Editing a minibinder against an anti-sigma factor antagonist

The target is an anti-sigma factor antagonist, or possibly one domain of it.

Target sequence: MALTIASREVDGVTVLDLNGRITLGEGSVQLREAVRDLISKGSKNILLNMGDVNYIDSSGLGELVSAFTTAKNQGASVKLLGLTKKVKDVLQLTKLYTVFDIYDDEASAIASYK

Starting binder sequence: SKERRIKFKKILKELVPEDFDEEEIFILEVMIEIAVRPSDENKEFARELLKKLKKQDKKFEKVVDKFIKEIENQ

Here is the predicted structure of the unmutated complex.
Amino acid sequence: MALTIASREVDGVTVLDLNGRITLGEGSVQLREAVRDLISKGSKNILLNMGDVNYIDSSGLGELVSAFTTAKNQGASVKLLGLTKKVKDVLQLTKLYTVFDIYDDEASAIASYK
Amino acid sequence: SKERRIKFKKILKELVPEDFDEEEIFILEVMIEIAVRPSDENKEFARELLKKLKKQDKKFEKVVDKFIKEIENQ
């Protein structure tokens, strides 16, 4: 199952709605390209809605970290919304859970950029 | 790149088969995936995570030291 990504704007925050799998190949590439595109267009506040991401492999985790570090280097901020149990478990296992700003509620996530 | 990934995978294969379970191998594979992305920020981030891993669990010391050395050789 591939990854799909939909974009929307909420109060100056670009929200990417991710659906499916972030894995080696197509899923990781789509995430990388979507985030790079937003940064190149000047987006500073990027929220990844992970509520429908049901699987992530080591390549996908590498890409998620790269999105975070690339954004930070360009003066932007990438935050996560709505981790599924599988994704939360792998972030905890790899010690990456504390690296990201993670929210369970979209309104709270949006408010955090202010 | 493929070449960078191969170098890290060789280190993993040489050091890990004896004592590491699937979860520990997955942790190291994630560190590889961070380190192979072509940017100084990702290399520095990978280096810092590897240092934390080594500090928390001495079991990882040898493979972490080799991974850090490989990052610096990039």

All structures here are computed, and every gain, loss or lack of change is an estimate rather than a measurement.

The first step puts isoleucine in place of Val30, in the binder's second helix, and predicted affinity falls sharply. Isoleucine lies against the same target residues as valine, Ser58, Leu61 and Thr94, and the binder's Phe45 even gains a contact with the target's Leu96. The contacts do not explain the loss, though the site may have little room for an extra carbon. The starting design remains the parent sequence, the best so far and the one the next step builds on.

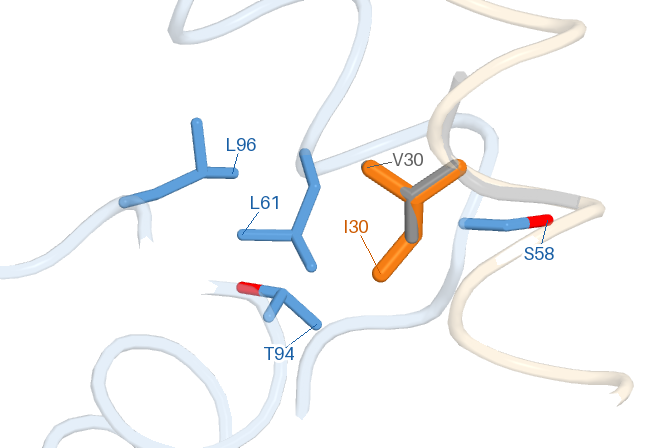
Isoleucine in place of binder Val30 beside target Ser58, Leu61, Thr94 and Leu96, with the old side chain gray, the new one orange and the target's residues blue. Here and below, any dashes link polar atoms that lie close in one sampled model; the text follows the consensus of the predictions, so the two can differ.

The second step combines serine in place of Met31, histidine in place of Glu41 and phenylalanine in place of Asn42, and is expected to reduce affinity greatly. Met31 only grazes the target's Thr94, and serine makes no lasting contact. In the third helix, His41 keeps a hydrogen bond to the target's Asn73, while Phe42 gives up hydrogen bonds to the target's Ser66 and Thr69 to rest against them and Val65. The binder's Arg37 also loses its bond to the backbone of target Ser59 and sits near the like-charged Arg32 of the target. Lost polar pairings may contribute, but no single edit can be blamed, and none is kept.

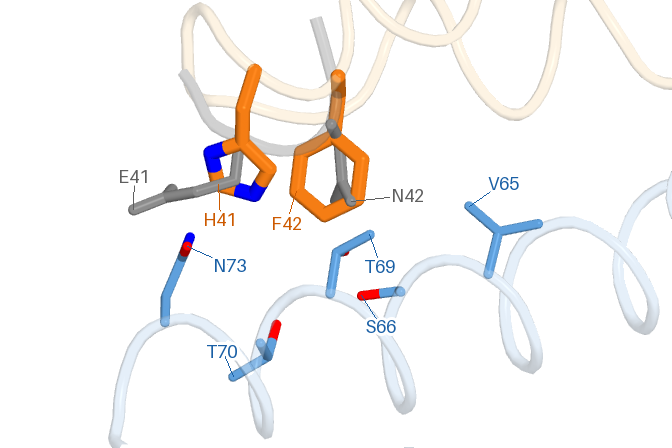
Phenylalanine in place of binder Asn42 and histidine in place of Glu41, with target Val65, Ser66, Thr69, Thr70 and Asn73.

Next come lysine in place of Glu23, threonine in place of Val30 and glutamate in place of Gln56, which together are predicted to improve binding. Lys23 leans on the target's Leu93 as glutamate did, despite the reversed charge. Thr30, about the size of valine but more polar, stays against the target's Leu61 and Thr94 and lets go of Ser58. In the third helix, Gln56 hardly reaches the target's Lys95, whereas glutamate forms a salt bridge with it. That charge pair is a plausible source of the gain, although its share is not isolated. All three edits enter the parent sequence.

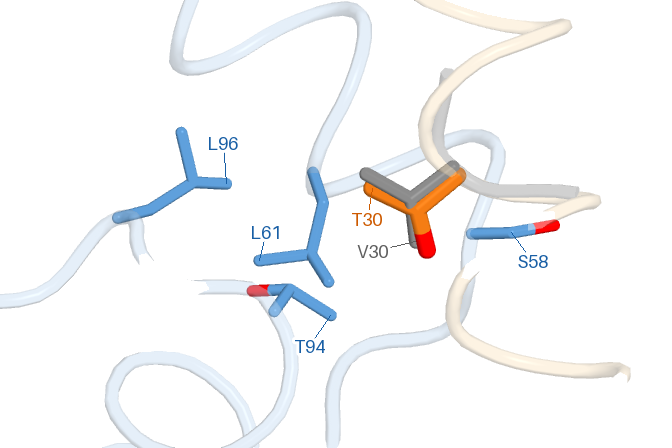
Threonine in place of binder Val30, with target Ser58, Leu61, Thr94 and Leu96.

With valine in place of Phe26, leucine in place of Ile27 and valine in place of Glu33, predicted affinity is far lower. The variant cannot be placed on the target with confidence, so its contacts are unknown. In the parent sequence, these second-helix residues cover much of the site: Phe26 spans the target's Asp57, Ser58, Leu61, Val90 and Thr94, Ile27 meets Leu93, and Glu33 lies along Ser58 and Ser59. Valine is probably too small to stand in for the ring, but the other edits may matter too. All are dropped.

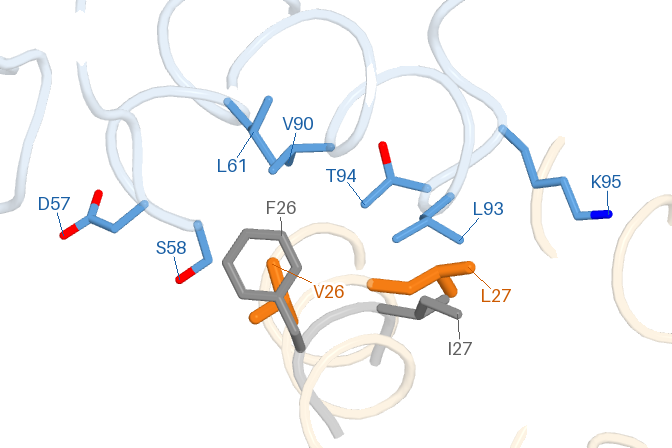
Valine in place of binder Phe26 and leucine in place of Ile27, with target Asp57, Ser58, Leu61, Val90, Leu93, Thr94 and Lys95.

The fifth step, leucine in place of Phe45 in the third helix, is expected to enhance affinity. Phenylalanine touches the target's Val65, Phe68, Thr69, Leu96 and Val99, and leucine retains only Val99. Elsewhere, the binder's Glu41 now meets the target's Thr69, and its Lys52 meets the target's Lys95. One reading is that a smaller nonpolar side chain lets the helix settle more comfortably, so touching more residues need not mean fitting better. Leu45 is carried forward.

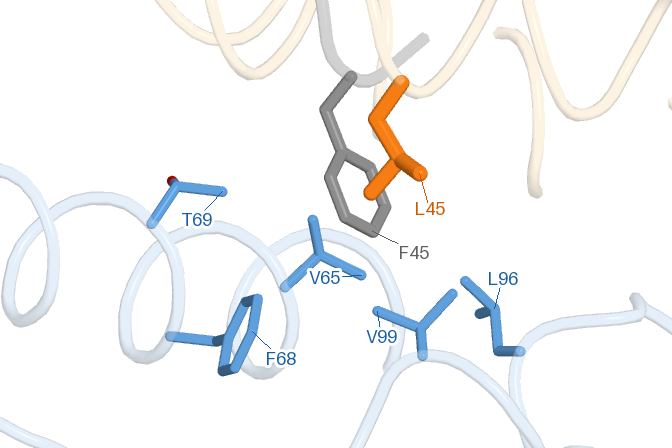
Leucine in place of binder Phe45, with target Val65, Phe68, Thr69, Leu96 and Val99.

Leucine in place of Asn42 leaves predicted affinity about the same. Asparagine hydrogen-bonds to the target's Thr69, while leucine offers nonpolar contact with Val65, Ser66 and Thr69. Meanwhile the binder's Ile34 parts from target Val65 and its Lys52 from target Lys95, and Arg37 again loses the backbone bond to target Ser59 and nears target Arg32. The added packing may simply offset these losses. The parent sequence keeps Asn42.

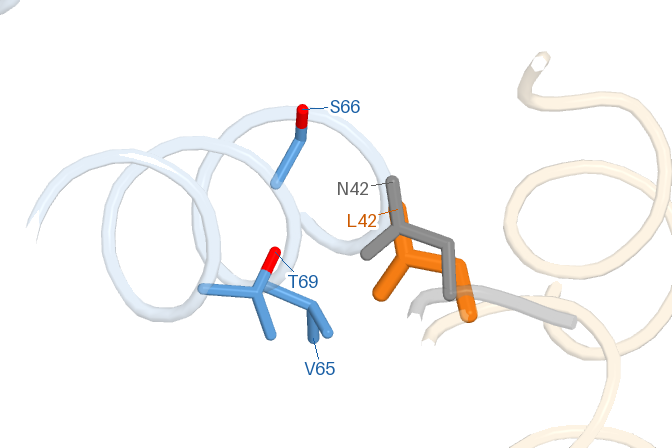
Leucine in place of binder Asn42, with target Val65, Ser66 and Thr69.

The seventh step brings lysine in place of Arg4, isoleucine in place of Leu45 and phenylalanine in place of Leu49, and predicted affinity rises. Position 4, in the first helix, has no stable contact with the target in either form. Ile45 shifts from the target's Val99 to Val65, and Phe49 takes up Val99 while keeping leucine's contacts with Lys95 and Leu96. The two third-helix residues appear to share this largely nonpolar patch well. In the binder's loop, Arg37 gains another hydrogen bond to the target's Ser59 and packing with Glu63 and Ser66. The credit belongs to the set, which joins the parent sequence.

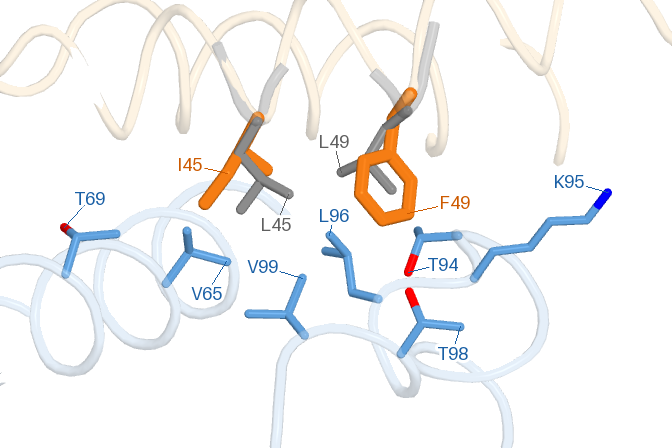
Phenylalanine in place of binder Leu49 and isoleucine in place of Leu45, with target Val65, Thr69, Thr94, Lys95, Leu96, Thr98 and Val99.

Valine in place of Ile27, asparagine in place of Glu33 and lysine in place of Arg37 are together expected to hurt. Val27 still meets the target's Leu93 and Thr94, and Asn33 adds hydrogen bonds to its Ser58. Lys37 preserves the salt bridge with the target's Glu63, but loses the hydrogen bonds to Ser59 and the contact with Gly62, and lies near the target's positive Arg32. Arginine's broad guanidinium group can serve several partners at once, which lysine's amine does less well. That may account for the decline, though the edit is not tested alone. The parent sequence stands.

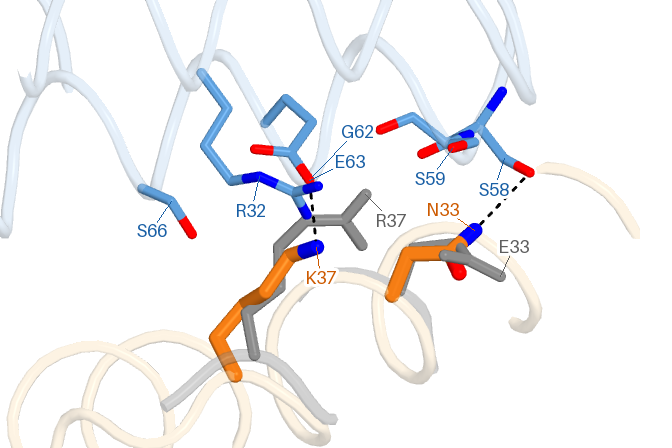
Lysine in place of binder Arg37 and asparagine in place of Glu33, with target Arg32, Ser58, Ser59, Gly62, Glu63 and Ser66.

The ninth step, with valine in place of Thr30, glycine in place of Asn42 and tyrosine in place of Phe49, is predicted to impair binding severely. Val30 regains the target's Ser58. Gly42 has no side chain to bond with target Thr69, and glycine also tends to destabilize helices. Tyr49 hydrogen-bonds to the backbone of the target's Leu93 and lies against Thr94 and Lys95, leaving Leu96 and Val99, while the binder's Ile45 loses target Val65. The third helix seems to lose much of its nonpolar footing, and these edits are discarded.

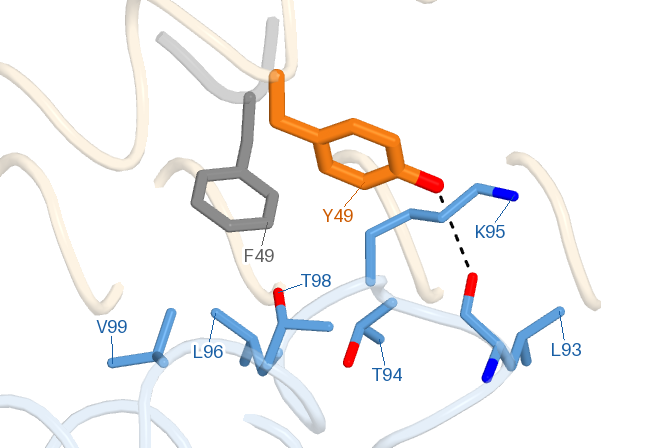
Tyrosine in place of binder Phe49, with target Leu93, Thr94, Lys95, Leu96, Thr98 and Val99.

Aspartate in place of Glu56 is predicted to be roughly neutral. The shorter side chain still makes the salt bridge with the target's Lys95, suggesting that charge matters more than reach beside this flexible lysine. Glu56 stays.

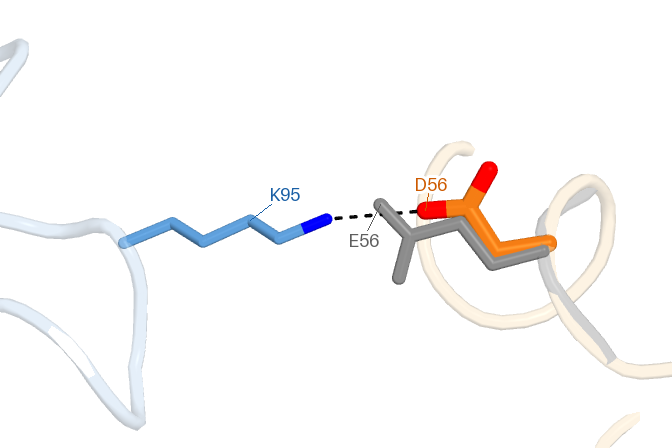
Aspartate in place of binder Glu56, with target Lys95.

For isoleucine in place of Thr30, predicted affinity is much lower. Isoleucine adds the target's Ser58 to the contacts with Leu61 and Thr94, while the binder's Arg37 loses a hydrogen bond to target Ser59. Isoleucine has now fared badly as a lone edit against both valine and threonine, which supports the inference that this site is tight. Thr30 is retained.

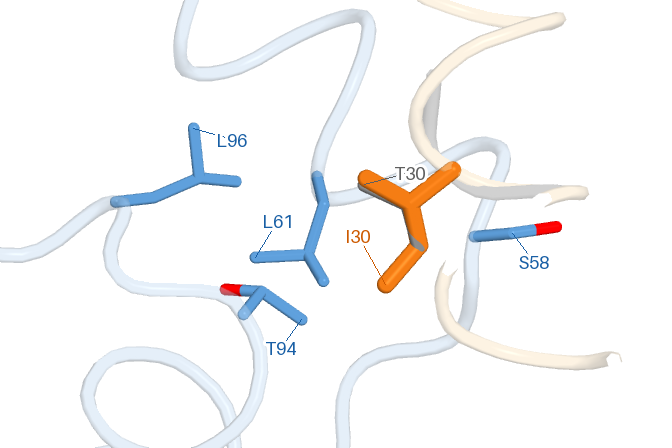
Isoleucine in place of binder Thr30, with target Ser58, Leu61, Thr94 and Leu96.

The twelfth step puts tyrosine in place of Ile34, leucine in place of Ile45 and alanine in place of Glu56, and predicted affinity falls steeply. Tyr34, in the second helix, meets the target's Val65 and Leu96 as isoleucine does, and Leu45 moves from Val65 back to Val99. Ala56 forfeits the salt bridge to target Lys95. The binder's Arg37 loses its hydrogen bonds to target Ser59 and its contact with Gly62, perhaps displaced by the bulky tyrosine nearby. The causes cannot be separated, and nothing is carried forward.

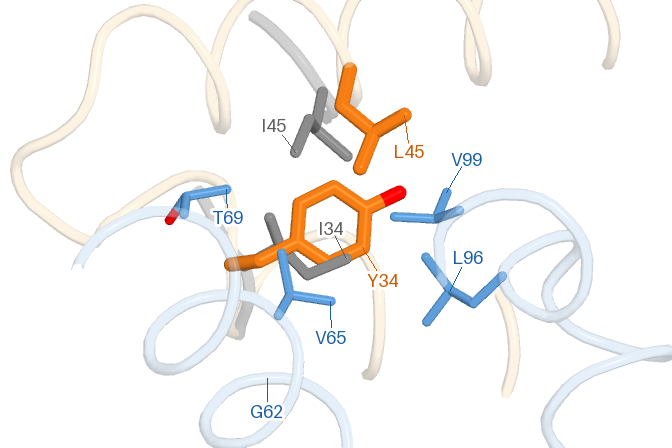
Tyrosine in place of binder Ile34 and leucine in place of Ile45, with target Gly62, Val65, Thr69, Leu96 and Val99.

Tyrosine in place of Ile27, leucine in place of Glu33 and tryptophan in place of Glu56 are expected to reduce affinity heavily. No reliable bound arrangement emerges, so any explanation rests on the old contacts. The edits introduce a large ring where isoleucine meets the target's Leu93 and Thr94, a nonpolar side chain beside its Ser58 and Ser59, and an uncharged one opposite its Lys95. Any of these could be a mismatch. The parent sequence is unchanged.

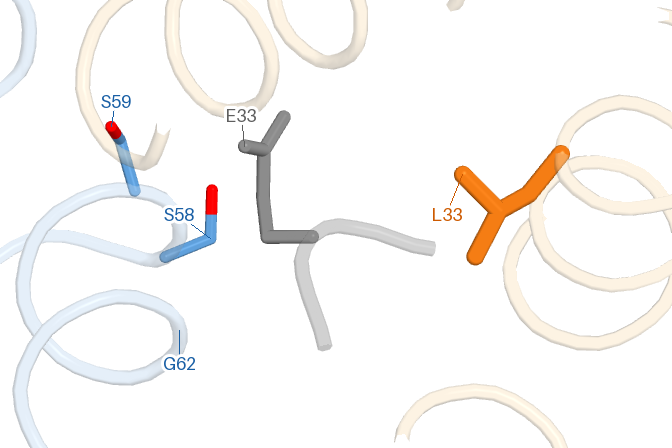
Leucine in place of binder Glu33, with the variant laid onto the earlier design's pose beside target Ser58, Ser59 and Gly62.

With histidine in place of Phe26 as the only edit, predicted affinity drops a long way. Histidine keeps the target's Ser58 and Val90 but loses Asp57, Leu61 and Thr94, and the binder's Asn42 no longer packs against target Thr69. A smaller, more polar ring seems a poor cover for the surface around the target's Leu61 and Val90. Phe26 stays.

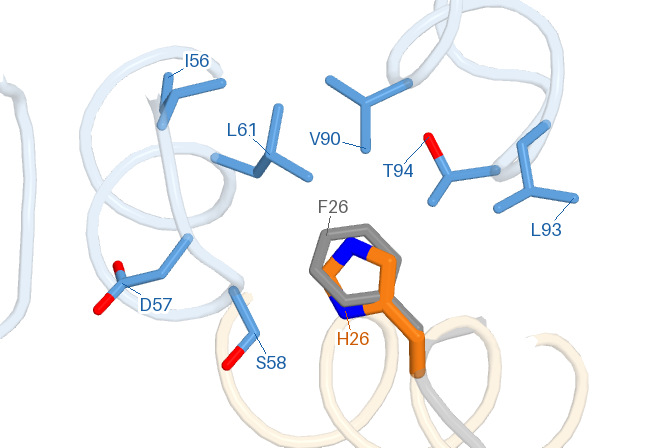
Histidine in place of binder Phe26, with target Ile56, Asp57, Ser58, Leu61, Val90, Leu93 and Thr94.

Tyrosine in place of Phe49, this time alone, is predicted to impair binding. The ring keeps the target's Lys95, Leu96 and Val99, and the residue gains hydrogen bonds to Thr98 and the Lys95 backbone. However, the binder's Ile45 loses target Val65, as in the other tyrosine variant at this position. The new bonds may not repay the cost of taking a hydroxyl out of water and disturbing neighboring packing. Phe49 is retained.

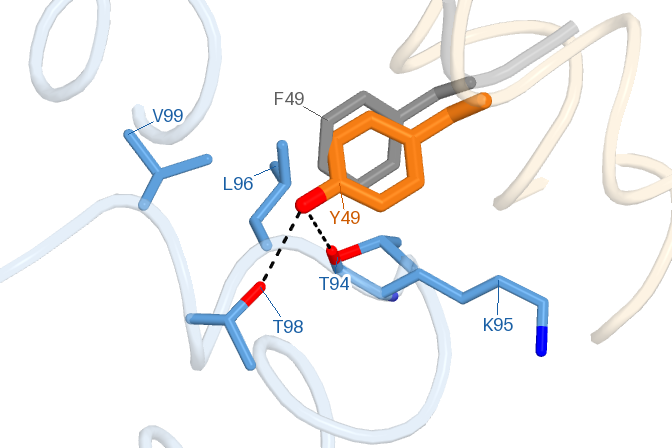
Tyrosine in place of binder Phe49, with target Thr94, Lys95, Leu96, Thr98 and Val99.

The sixteenth step combines histidine in place of Phe26, tyrosine in place of Ile27 and valine in place of Arg37, and is expected to hurt badly. His26 only brushes the target, and Tyr27 holds target Thr94 but loses Leu93. Val37 just reaches the target's Ser66, without the hydrogen bonds to Ser59 or the salt bridge to Glu63. Since histidine at 26 is already very costly alone, the share of the other edits is unknown. None is kept.

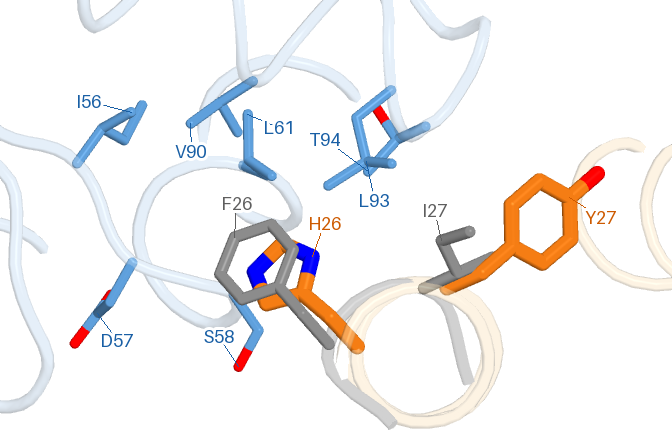
Histidine in place of binder Phe26 and tyrosine in place of Ile27, with target Ile56, Asp57, Ser58, Leu61, Val90, Leu93 and Thr94.

The best design overall is the parent sequence from the seventh step, which differs from the start by Lys4, Lys23, Thr30, Ile45, Phe49 and Glu56. Its predicted affinity is far higher than the starting design's, and its interface is modelled with confidence.

Final binder sequence: SKEKRIKFKKILKELVPEDFDEKEIFILETMIEIAVRPSDENKEIAREFLKKLKKEDKKFEKVVDKFIKEIENQ

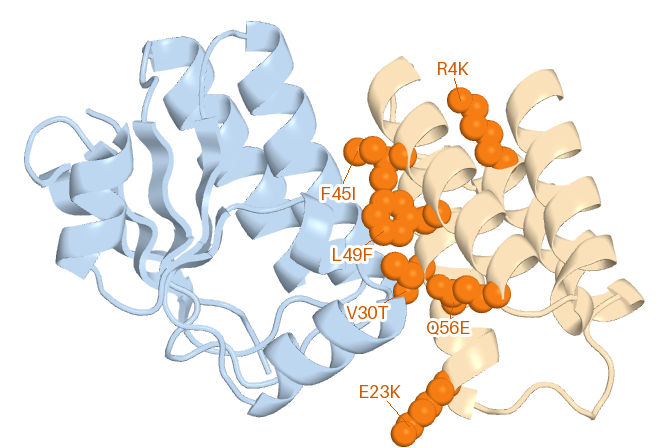
The whole final complex, with the target pale blue, the binder pale orange and the side chains that differ from the start shown as orange spheres.

Against this target, the predictions favor nonpolar packing from two binder helices, supported by well-placed charges. On the second helix, they favor phenylalanine at 26 over the target's Leu61 and Val90, and a side chain no larger than threonine or valine at 30, beside Leu61 and Thr94. Ile27, Glu33 and Ile34 complete that face, though none is tested alone. On the third helix, they favor a medium aliphatic residue at 45 near the target's Val65 and phenylalanine at 49 against its Leu96 and Val99, while position 42 accepts asparagine or leuc­ine beside its Thr69. The best design also has arginine at 37 to engage the target's Ser59 and Glu63, and an acid at 56 for its Lys95, where glutamate and aspartate do about equally well.

The predictions argue most clearly against histidine at 26, isoleucine at 30, a return to phenylalanine at 45 and tyrosine at 49. Replacing Arg37 or removing the charge at 56 also looks unfavorable, although that evidence comes only from combined edits.